# Designing a nanobody against a Moraxella transcriptional regulator

Target, a transcriptional regulator from Moraxella: MSQRKAIFDYLMTGQTLDNQKAYKLFNMFCLPQRVSDLRLIYGIPVQSCLINLPNGKRFSSYWLERDYIAKVKAGEIESVWGANLATP

Starting nanobody: QVQLVESGGGLVQAGGSLRLSCAASGSTLSNYNVGWYRQAPGKQREVVATSISNGGTYYADSVKGRFTISRDNDKNTVDLQMNNLKPEDTADYYCRAHRLSRGGELEYYWGQGTQVTVSS

A model of the two together, with the target as the first chain:
Amino acid sequence: MSQRKAIFDYLMTGQTLDNQKAYKLFNMFCLPQRVSDLRLIYGIPVQSCLINLPNGKRFSSYWLERDYIAKVKAGEIESVWGANLATP
Amino acid sequence: QVQLVESGGGLVQAGGSLRLSCAASGSTLSNYNVGWYRQAPGKQREVVATSISNGGTYYADSVKGRFTISRDNDKNTVDLQMNNLKPEDTADYYCRAHRLSRGGELEYYWGQGTQVTVSS
């Protein structure tokens, strides 16, 4: 499965993702580029912020908003990966 | 606001060509990312190609070298030239315009779709 799909599925769980988690979970080294792909190619509204730690280290954290996730699961926003969103 | 109308679908023999066109009204496409998506019966919808508003392009591996996406801001259209068509290209094809606002909110519009059937 593509790295883009793997990241999307993970973010749909409501969890945050950063470079360390992406490496551990997916053996992935290029998370920012994959997030850019999701945003630009697929129009997925991945949110981000820069986290500054007291020790001077910095990292980016990525997530999907809970309202967006809920709308996709409810079928109010059509998923670009063909998720079956309609339920009887 | 933005209405998208696809055209150019039809029946074609394997190895043939078709050109799909996505025409927009209500707003210019110049600030949108515009993609072509397809969905075969019983399969998930997938991205085929995307024209990024800054000039970049994306192609799915299954269509690279055979399909070309092009944007014409004067005509307010985004076209998909499909060459060397194969039966597995048979699907409904949809145009989608999308962009993210400064607040990160998704704005998107789908066309109604156009059917492409490739016979062997």

All structures and changes in binding described here are computed, not measured.

## CDR2, CDR3 and the target's 39–47 segment

Nanobody Thr50 (CDR2) touches target Ile41 and hydrogen-bonds to its backbone, while Leu100 (CDR3) meets target Arg39 and Pro45. True or false: Thr50→Asp with Leu100→Arg weakens binding?

Result: True. Predicted binding falls sharply, and no reliable complex emerges. Charges probably suit these largely nonpolar contacts poorly. The starting nanobody remains the parent sequence, which only an improved variant replaces.

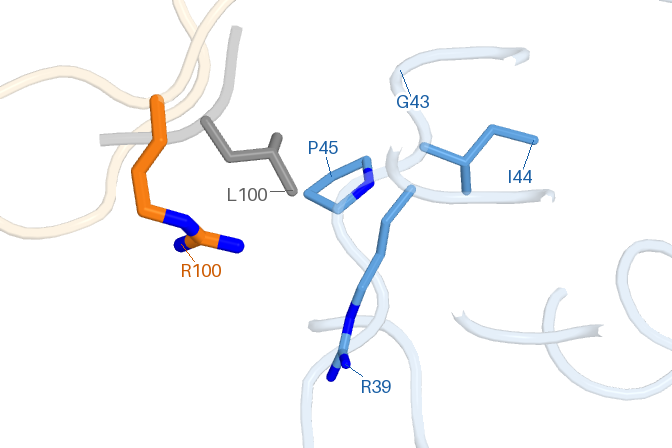
Leu100→Arg overlaid on the parent pose near target Arg39 and Pro45, with the old side chain gray, the new orange and the target blue. The close-ups each come from a single predicted structure, whose polar contacts are dashed; the text follows the consensus of the predictions, so the two can differ.

Gly103 (CDR3) only grazes target Gln47. Is Gly103→Ile enhancing, neutral or detrimental?

Result: Neutral, by prediction. Ile103 finds no lasting partner, and nanobody Ile52 loses target Leu40. The added bulk apparently lies outside the interface.

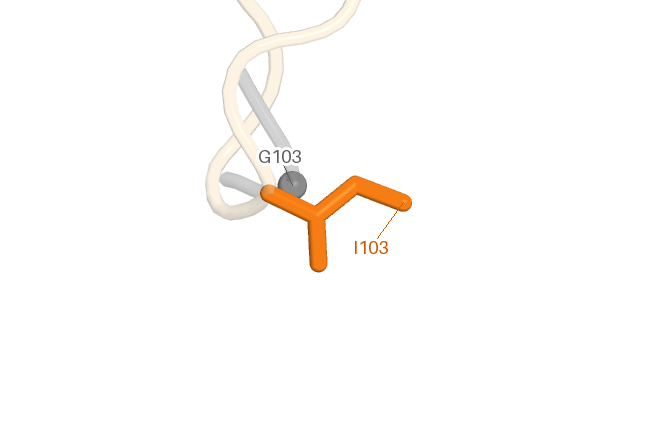
Gly103→Ile, with no target residue near enough to draw.

Ile52 (CDR2) rests against target Leu40, and Tyr108 (CDR3) against target Ile77. Would binding suffer with Ile52→Ala and Tyr108→Glu?

Result: Yes, modelled binding suffers badly, and the nanobody's placement becomes uncertain. Both mutations remove hydrophobic surface, so either could be responsible.

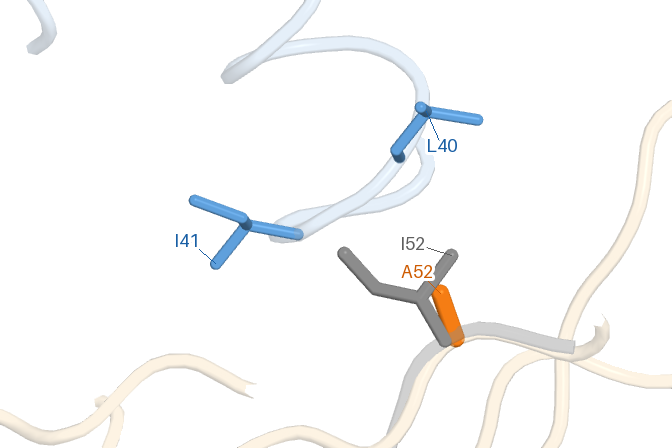
Ile52→Ala overlaid on the parent pose beside target Leu40 and Ile41.

Thr50 bonds to target Ile41, and Gly103 brushes target Gln47. True or false: Thr50→Gly with Gly103→Pro makes a weaker binder?

Result: True, it is predicted to be weaker. Neither new residue holds a contact, and Leu100 loses target Arg39. New hydrogen bonds from nanobody Asn33 and Tyr108 to the target backbone apparently cannot compensate.

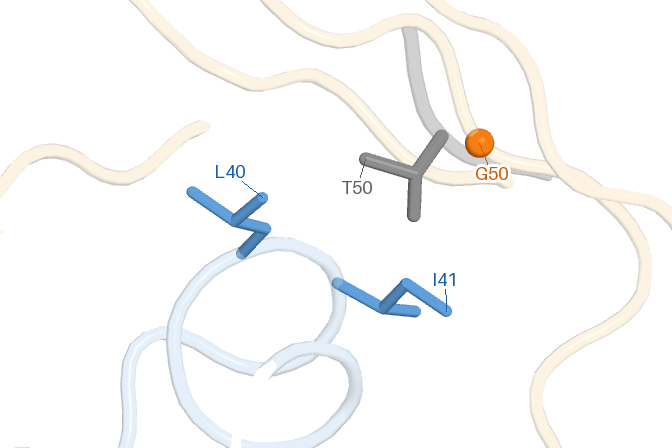
Thr50→Gly beside target Leu40 and Ile41.

Thr50 and Tyr108 contact target Ile41 and Ile77, respectively. Is Thr50→Ile with Tyr108→Phe enhancing, neutral or detrimental?

Result: Strongly detrimental to computed affinity, with no dependable binding arrangement. Each mutation removes a hydroxyl, suggesting that at least one of these groups matters.

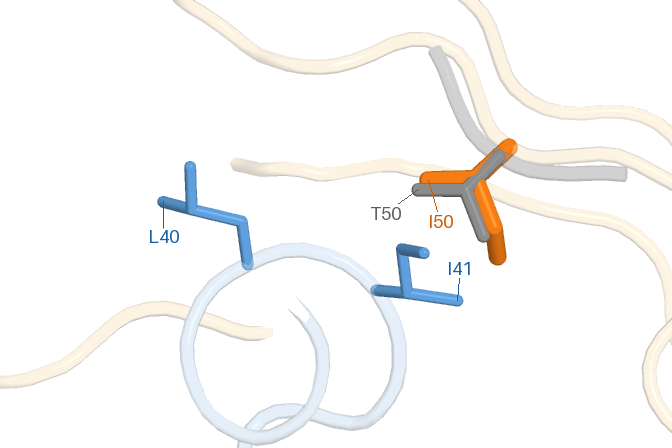
Thr50→Ile near target Leu40 and Ile41.

In CDR3, Leu100 touches target Arg39 and Pro45, and Leu106 touches target Gly43 and Pro45. Would Leu100→Ile with Leu106→Gln hurt binding?

Result: Yes, predicted binding drops steeply, leaving the contacts unclear. Isoleucine's branch near the backbone may fit poorly, or glutamine may be too polar beside the proline ring.

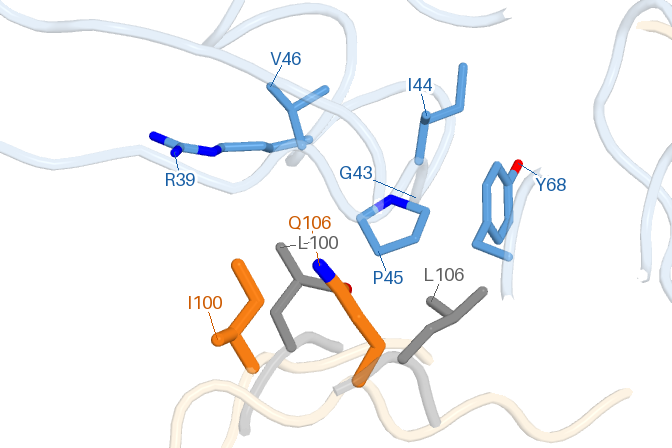
Leu100→Ile and Leu106→Gln around target Arg39, Gly43 and Pro45.

His98 (CDR3) hydrogen-bonds to the backbone of target Leu40 and Gly43 and touches target Tyr42. Leu100 meets target Arg39 and Pro45. True or false: His98→Phe with Leu100→Thr weakens binding?

Result: True, greatly, in a prediction that yields no trustworthy complex. Phenylalanine cannot make histidine's hydrogen bonds, and threonine offers less nonpolar surface than leucine. Both may contribute.

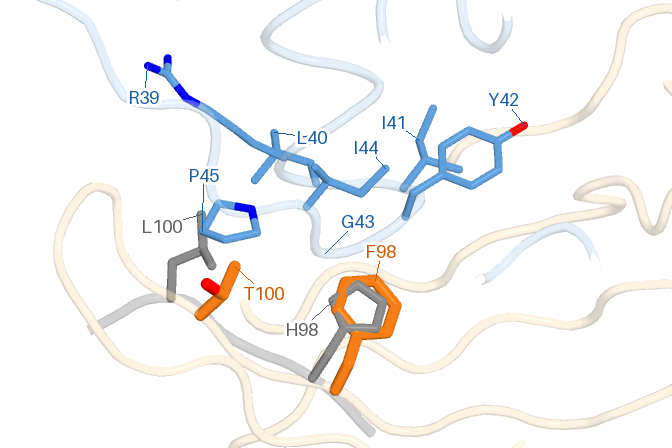
His98→Phe and Leu100→Thr along target Arg39 to Pro45.

Tyr108 leans on target Ile77. Is Tyr108→Leu enhancing, neutral or detrimental?

Result: Detrimental to predicted affinity. Leu108 makes no consistent contact, nanobody Arg96 loses target Val80, and nanobody Trp110 loses its hydrogen bond to target Glu78. The aromatic ring probably helps seat its neighbours too.

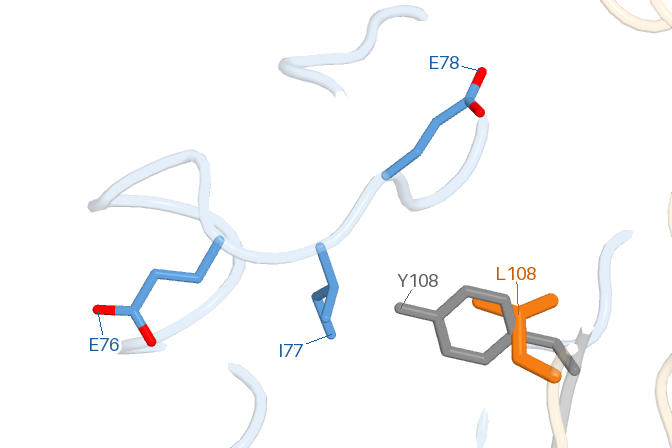
Tyr108→Leu beside target Glu76, Ile77 and Glu78.

With Thr50 against target Ile41 and Tyr108 against target Ile77, would binding suffer from Thr50→Tyr plus Tyr108→Phe?

Result: Yes, expected binding is far weaker, and the docking is unresolved. A large ring may crowd position 50, though the missing hydroxyl at 108 could also be responsible.

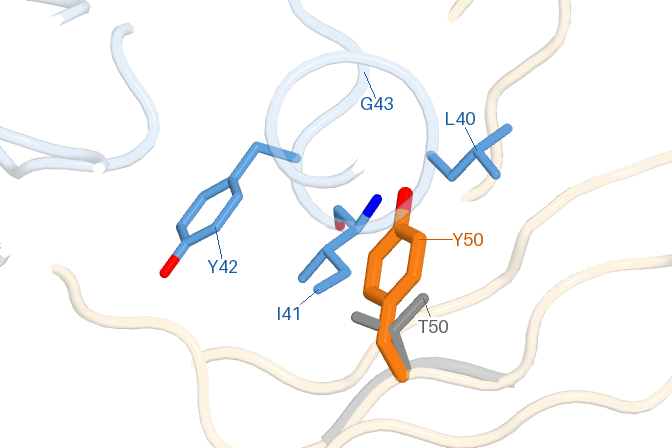
Thr50→Tyr overlaid on the parent pose near target Leu40 to Gly43.

Thr50 bonds to the target backbone at Ile41, and His98 does so at Leu40 and Gly43. True or false: Thr50→Ser with His98→Met weakens binding?

Result: True. Computed binding is much weaker, with no clear placement. Serine keeps a hydroxyl, so losing histidine's polar ring is a plausible cause, but this variant cannot separate the mutations.

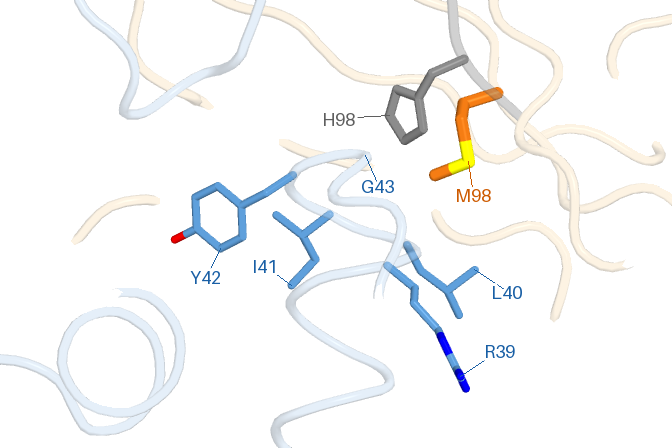
His98→Met beside target Leu40, Tyr42 and Gly43.

## Around target Ile41 and Ile77

Tyr58 (CDR2) touches target Ile41, and the backbone of Gly104 (CDR3) hydrogen-bonds to target Gln47. Is Tyr58→Val with Gly104→Ala enhancing, neutral or detrimental?

Result: Enhancing, by prediction, and both mutations enter the parent sequence. Val58 still touches target Ile41, while Ala104 gives up the bond and only skims target Pro45. Nanobody Asn33 and Arg45 gain hydrogen bonds to the backbone of target Leu40 and Trp81, respectively, and nanobody Tyr37 meets target Tyr42. Thr50 loses its hydrogen bond, and Leu100 leaves target Arg39 and Pro45. The benefit may come from the whole nanobody settling differently.

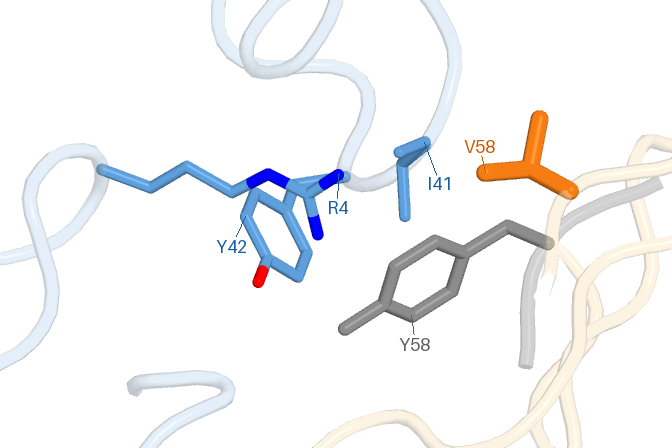
Tyr58→Val near target Arg4, Ile41 and Tyr42.

Tyr108 now touches target Ile77 and Glu78 and hydrogen-bonds to the latter's backbone. Would binding suffer with Tyr108→Phe alone?

Result: Yes, the predicted loss is large. Phe108 keeps target Ile77 but loses Glu78. Nanobody Tyr37 gains a bond to target Ile41 and Leu100 recovers its contacts, yet the missing hydroxyl appears to matter more.

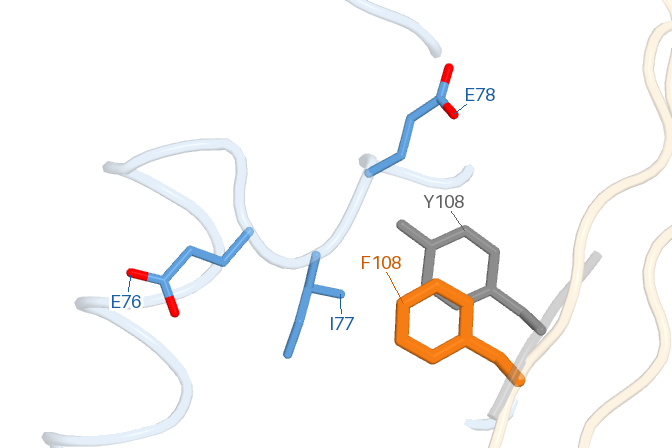
Tyr108→Phe beside target Ile77 and Glu78.

Asn33 (CDR1) bonds to the backbone of target Leu40, and Thr50 touches target Ile41. True or false: Asn33→Leu with Thr50→Met weakens binding?

Result: True. Modelled binding plunges, and no credible complex forms. Leucine cannot replace the amide's hydrogen bond, and methionine may be too long for position 50.

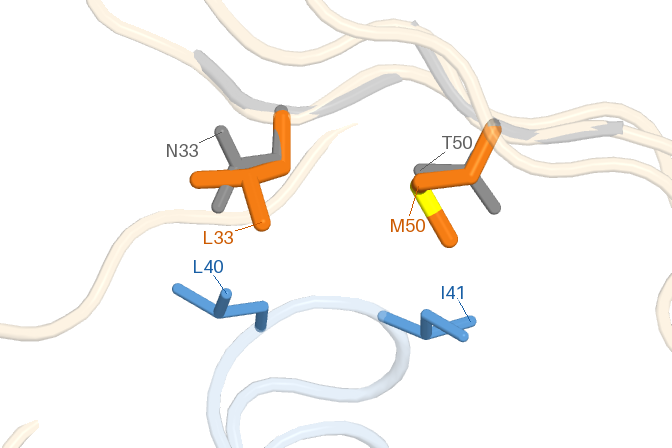
Asn33→Leu and Thr50→Met overlaid on the parent pose near target Leu40 and Ile41.

Val58 contacts target Ile41, while Tyr108 holds target Ile77 and Glu78. Is Val58→Gly with Tyr108→Leu enhancing, neutral or detrimental?

Result: Highly detrimental in the prediction, with the binding geometry in doubt. Leucine at 108 is already unfavorable in the starting sequence, and removing the side chain at 58 may add to the cost.

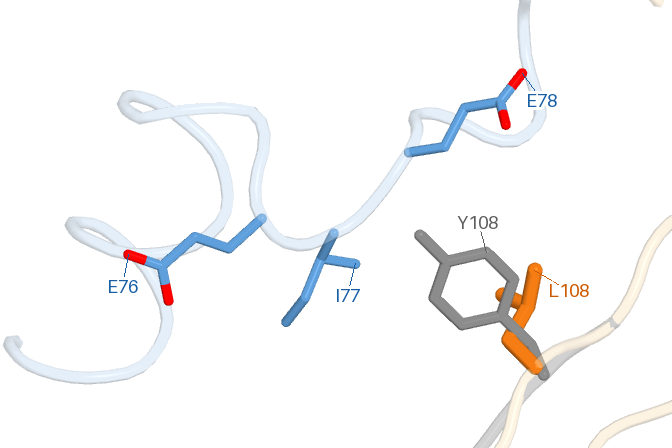
Tyr108→Leu overlaid on the parent pose near target Ile77 and Glu78.

## CDR3 around target Gly43 and Pro45

Leu106 now lies against target Gly43. Would Leu106→Val hurt binding?

Result: No, predicted binding improves, and this variant becomes the parent sequence. Val106 nestles among target Pro45, Tyr68 and Ile77. Leu100 gains target Gly43 and Pro45, and Ala104 reaches target Glu65. The shorter side chain probably lets the loop fit this hydrophobic patch more closely.

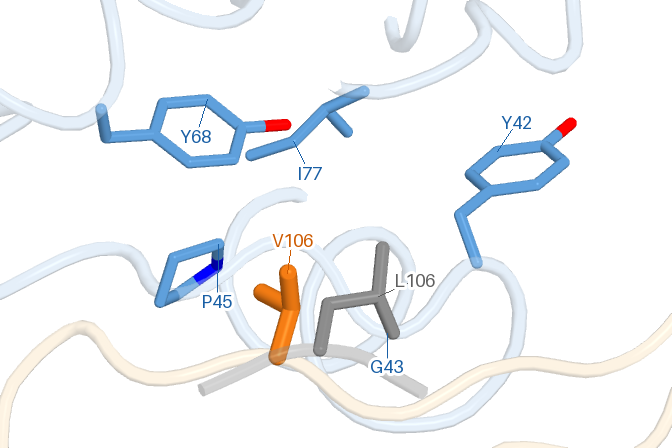
Leu106→Val among target Pro45, Tyr68 and Ile77.

Ile52 touches target Leu40, and Leu100 covers target Arg39, Gly43 and Pro45. True or false: Ile52→Leu with Leu100→Phe weakens binding?

Result: False; computed binding barely shifts, so the parent sequence stays. Both residues keep those contacts, and Phe100 adds target Ile44. However, Val106 trades target Pro45 and Tyr68 for Gly43, and Ala104 loses target Glu65. Gains and losses seem to cancel.

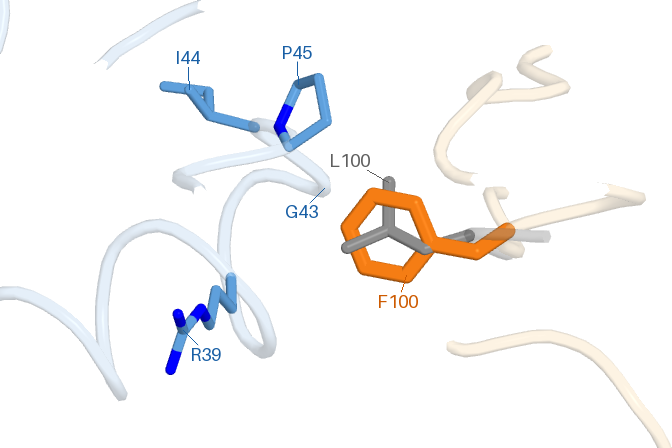
Leu100→Phe against target Arg39, Gly43, Ile44 and Pro45.

His98 now bonds to the backbone of target Leu40 and Ile41 and lies along target Ile41 to Gly43. Ala104 touches target Pro45 and Glu65. Is His98→Asn with Ala104→Arg enhancing, neutral or detrimental?

Result: Strongly enhancing for predicted affinity, and both mutations are kept. Asn98 bonds to the backbone of target Ile41 and Gly43. Arg104 hydrogen-bonds to target Gln47 and forms a salt bridge with target Glu65, while Asn33 settles against target Leu40. The compact amide and the charge pairing may both help, but neither is tested alone.

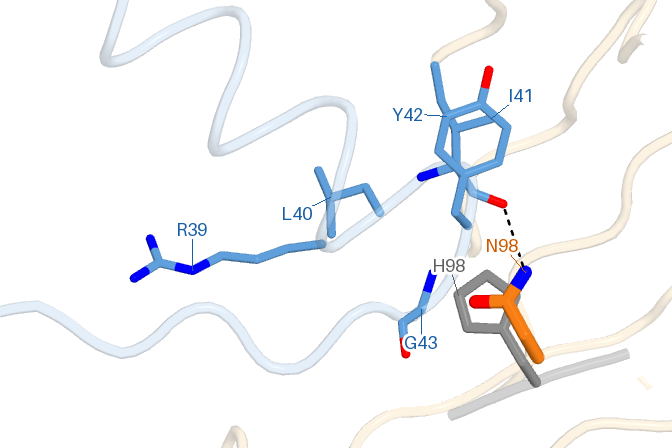
His98→Asn beside target Leu40, Ile41 and Gly43.

Asn98 bonds to target Ile41 and Gly43, and Leu100 spans target Arg39 and Gly43 to Pro45. Would binding suffer with Asn98→Asp and Leu100→Met?

Result: Yes, predicted binding suffers severely, with no reliable placement. Aspartate lacks asparagine's hydrogen-bond donor and may repel backbone carbonyls, although methionine could share the blame.

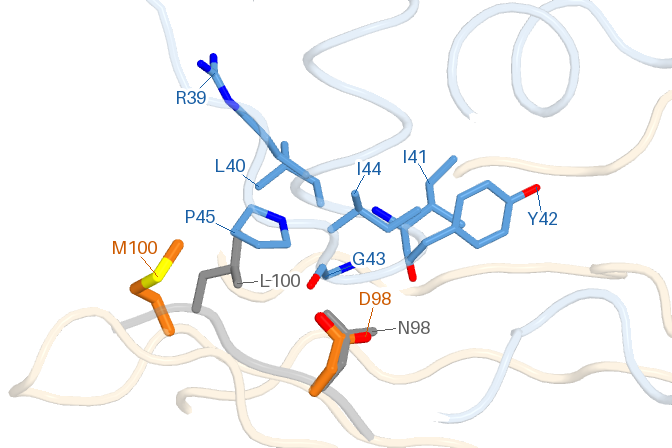
Asn98→Asp and Leu100→Met overlaid on the parent pose along target Arg39 to Pro45.

## The whole interface

The best design carries Tyr58→Val, His98→Asn, Gly104→Arg (by way of alanine) and Leu106→Val. It is predicted to bind far better than the start, with a confidently modelled interface.

Final nanobody: QVQLVESGGGLVQAGGSLRLSCAASGSTLSNYNVGWYRQAPGKQREVVATSISNGGTVYADSVKGRFTISRDNDKNTVDLQMNNLKPEDTADYYCRANRLSRGREVEYYWGQGTQVTVSS

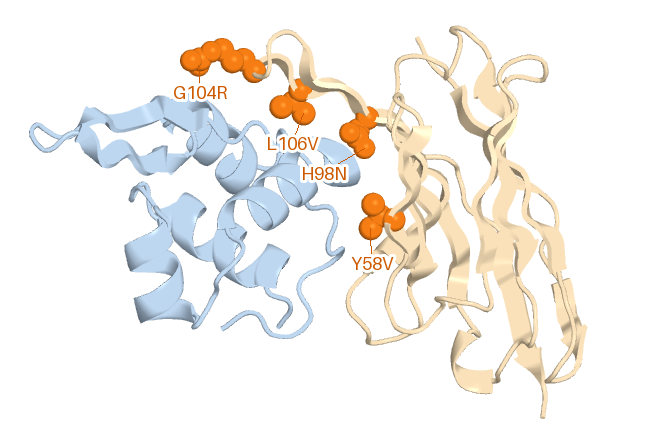
The final complex, with the target pale blue, the nanobody pale orange and side chains that differ from the start as orange spheres.

The predictions favor a binder that offers hydrogen bonds to the target backbone at Leu40 to Gly43, where a helix ends. Nanobody Asn33, Arg96 and Asn98 supply them. Around these, the favored binder has a small threonine at 50, hydrophobic side chains at 52, 58 and 100, a compact valine at 106, and an arginine at 104 that reaches target Gln47 and Glu65.

Along target Ile77 to Gly82, the predictions favor both the ring and the hydroxyl of nanobody Tyr108. Framework Arg45 and Trp110 also engage target Glu78, though neither is varied here.

The clearest thing to avoid is replacing Tyr108. Paired mutations also argue, less directly, against nonpolar residues at 33 or 98, aspartate at 98, changes to Thr50, cutting 52 or 58 down to alanine or glycine, and polar or charged side chains at 100 or 106.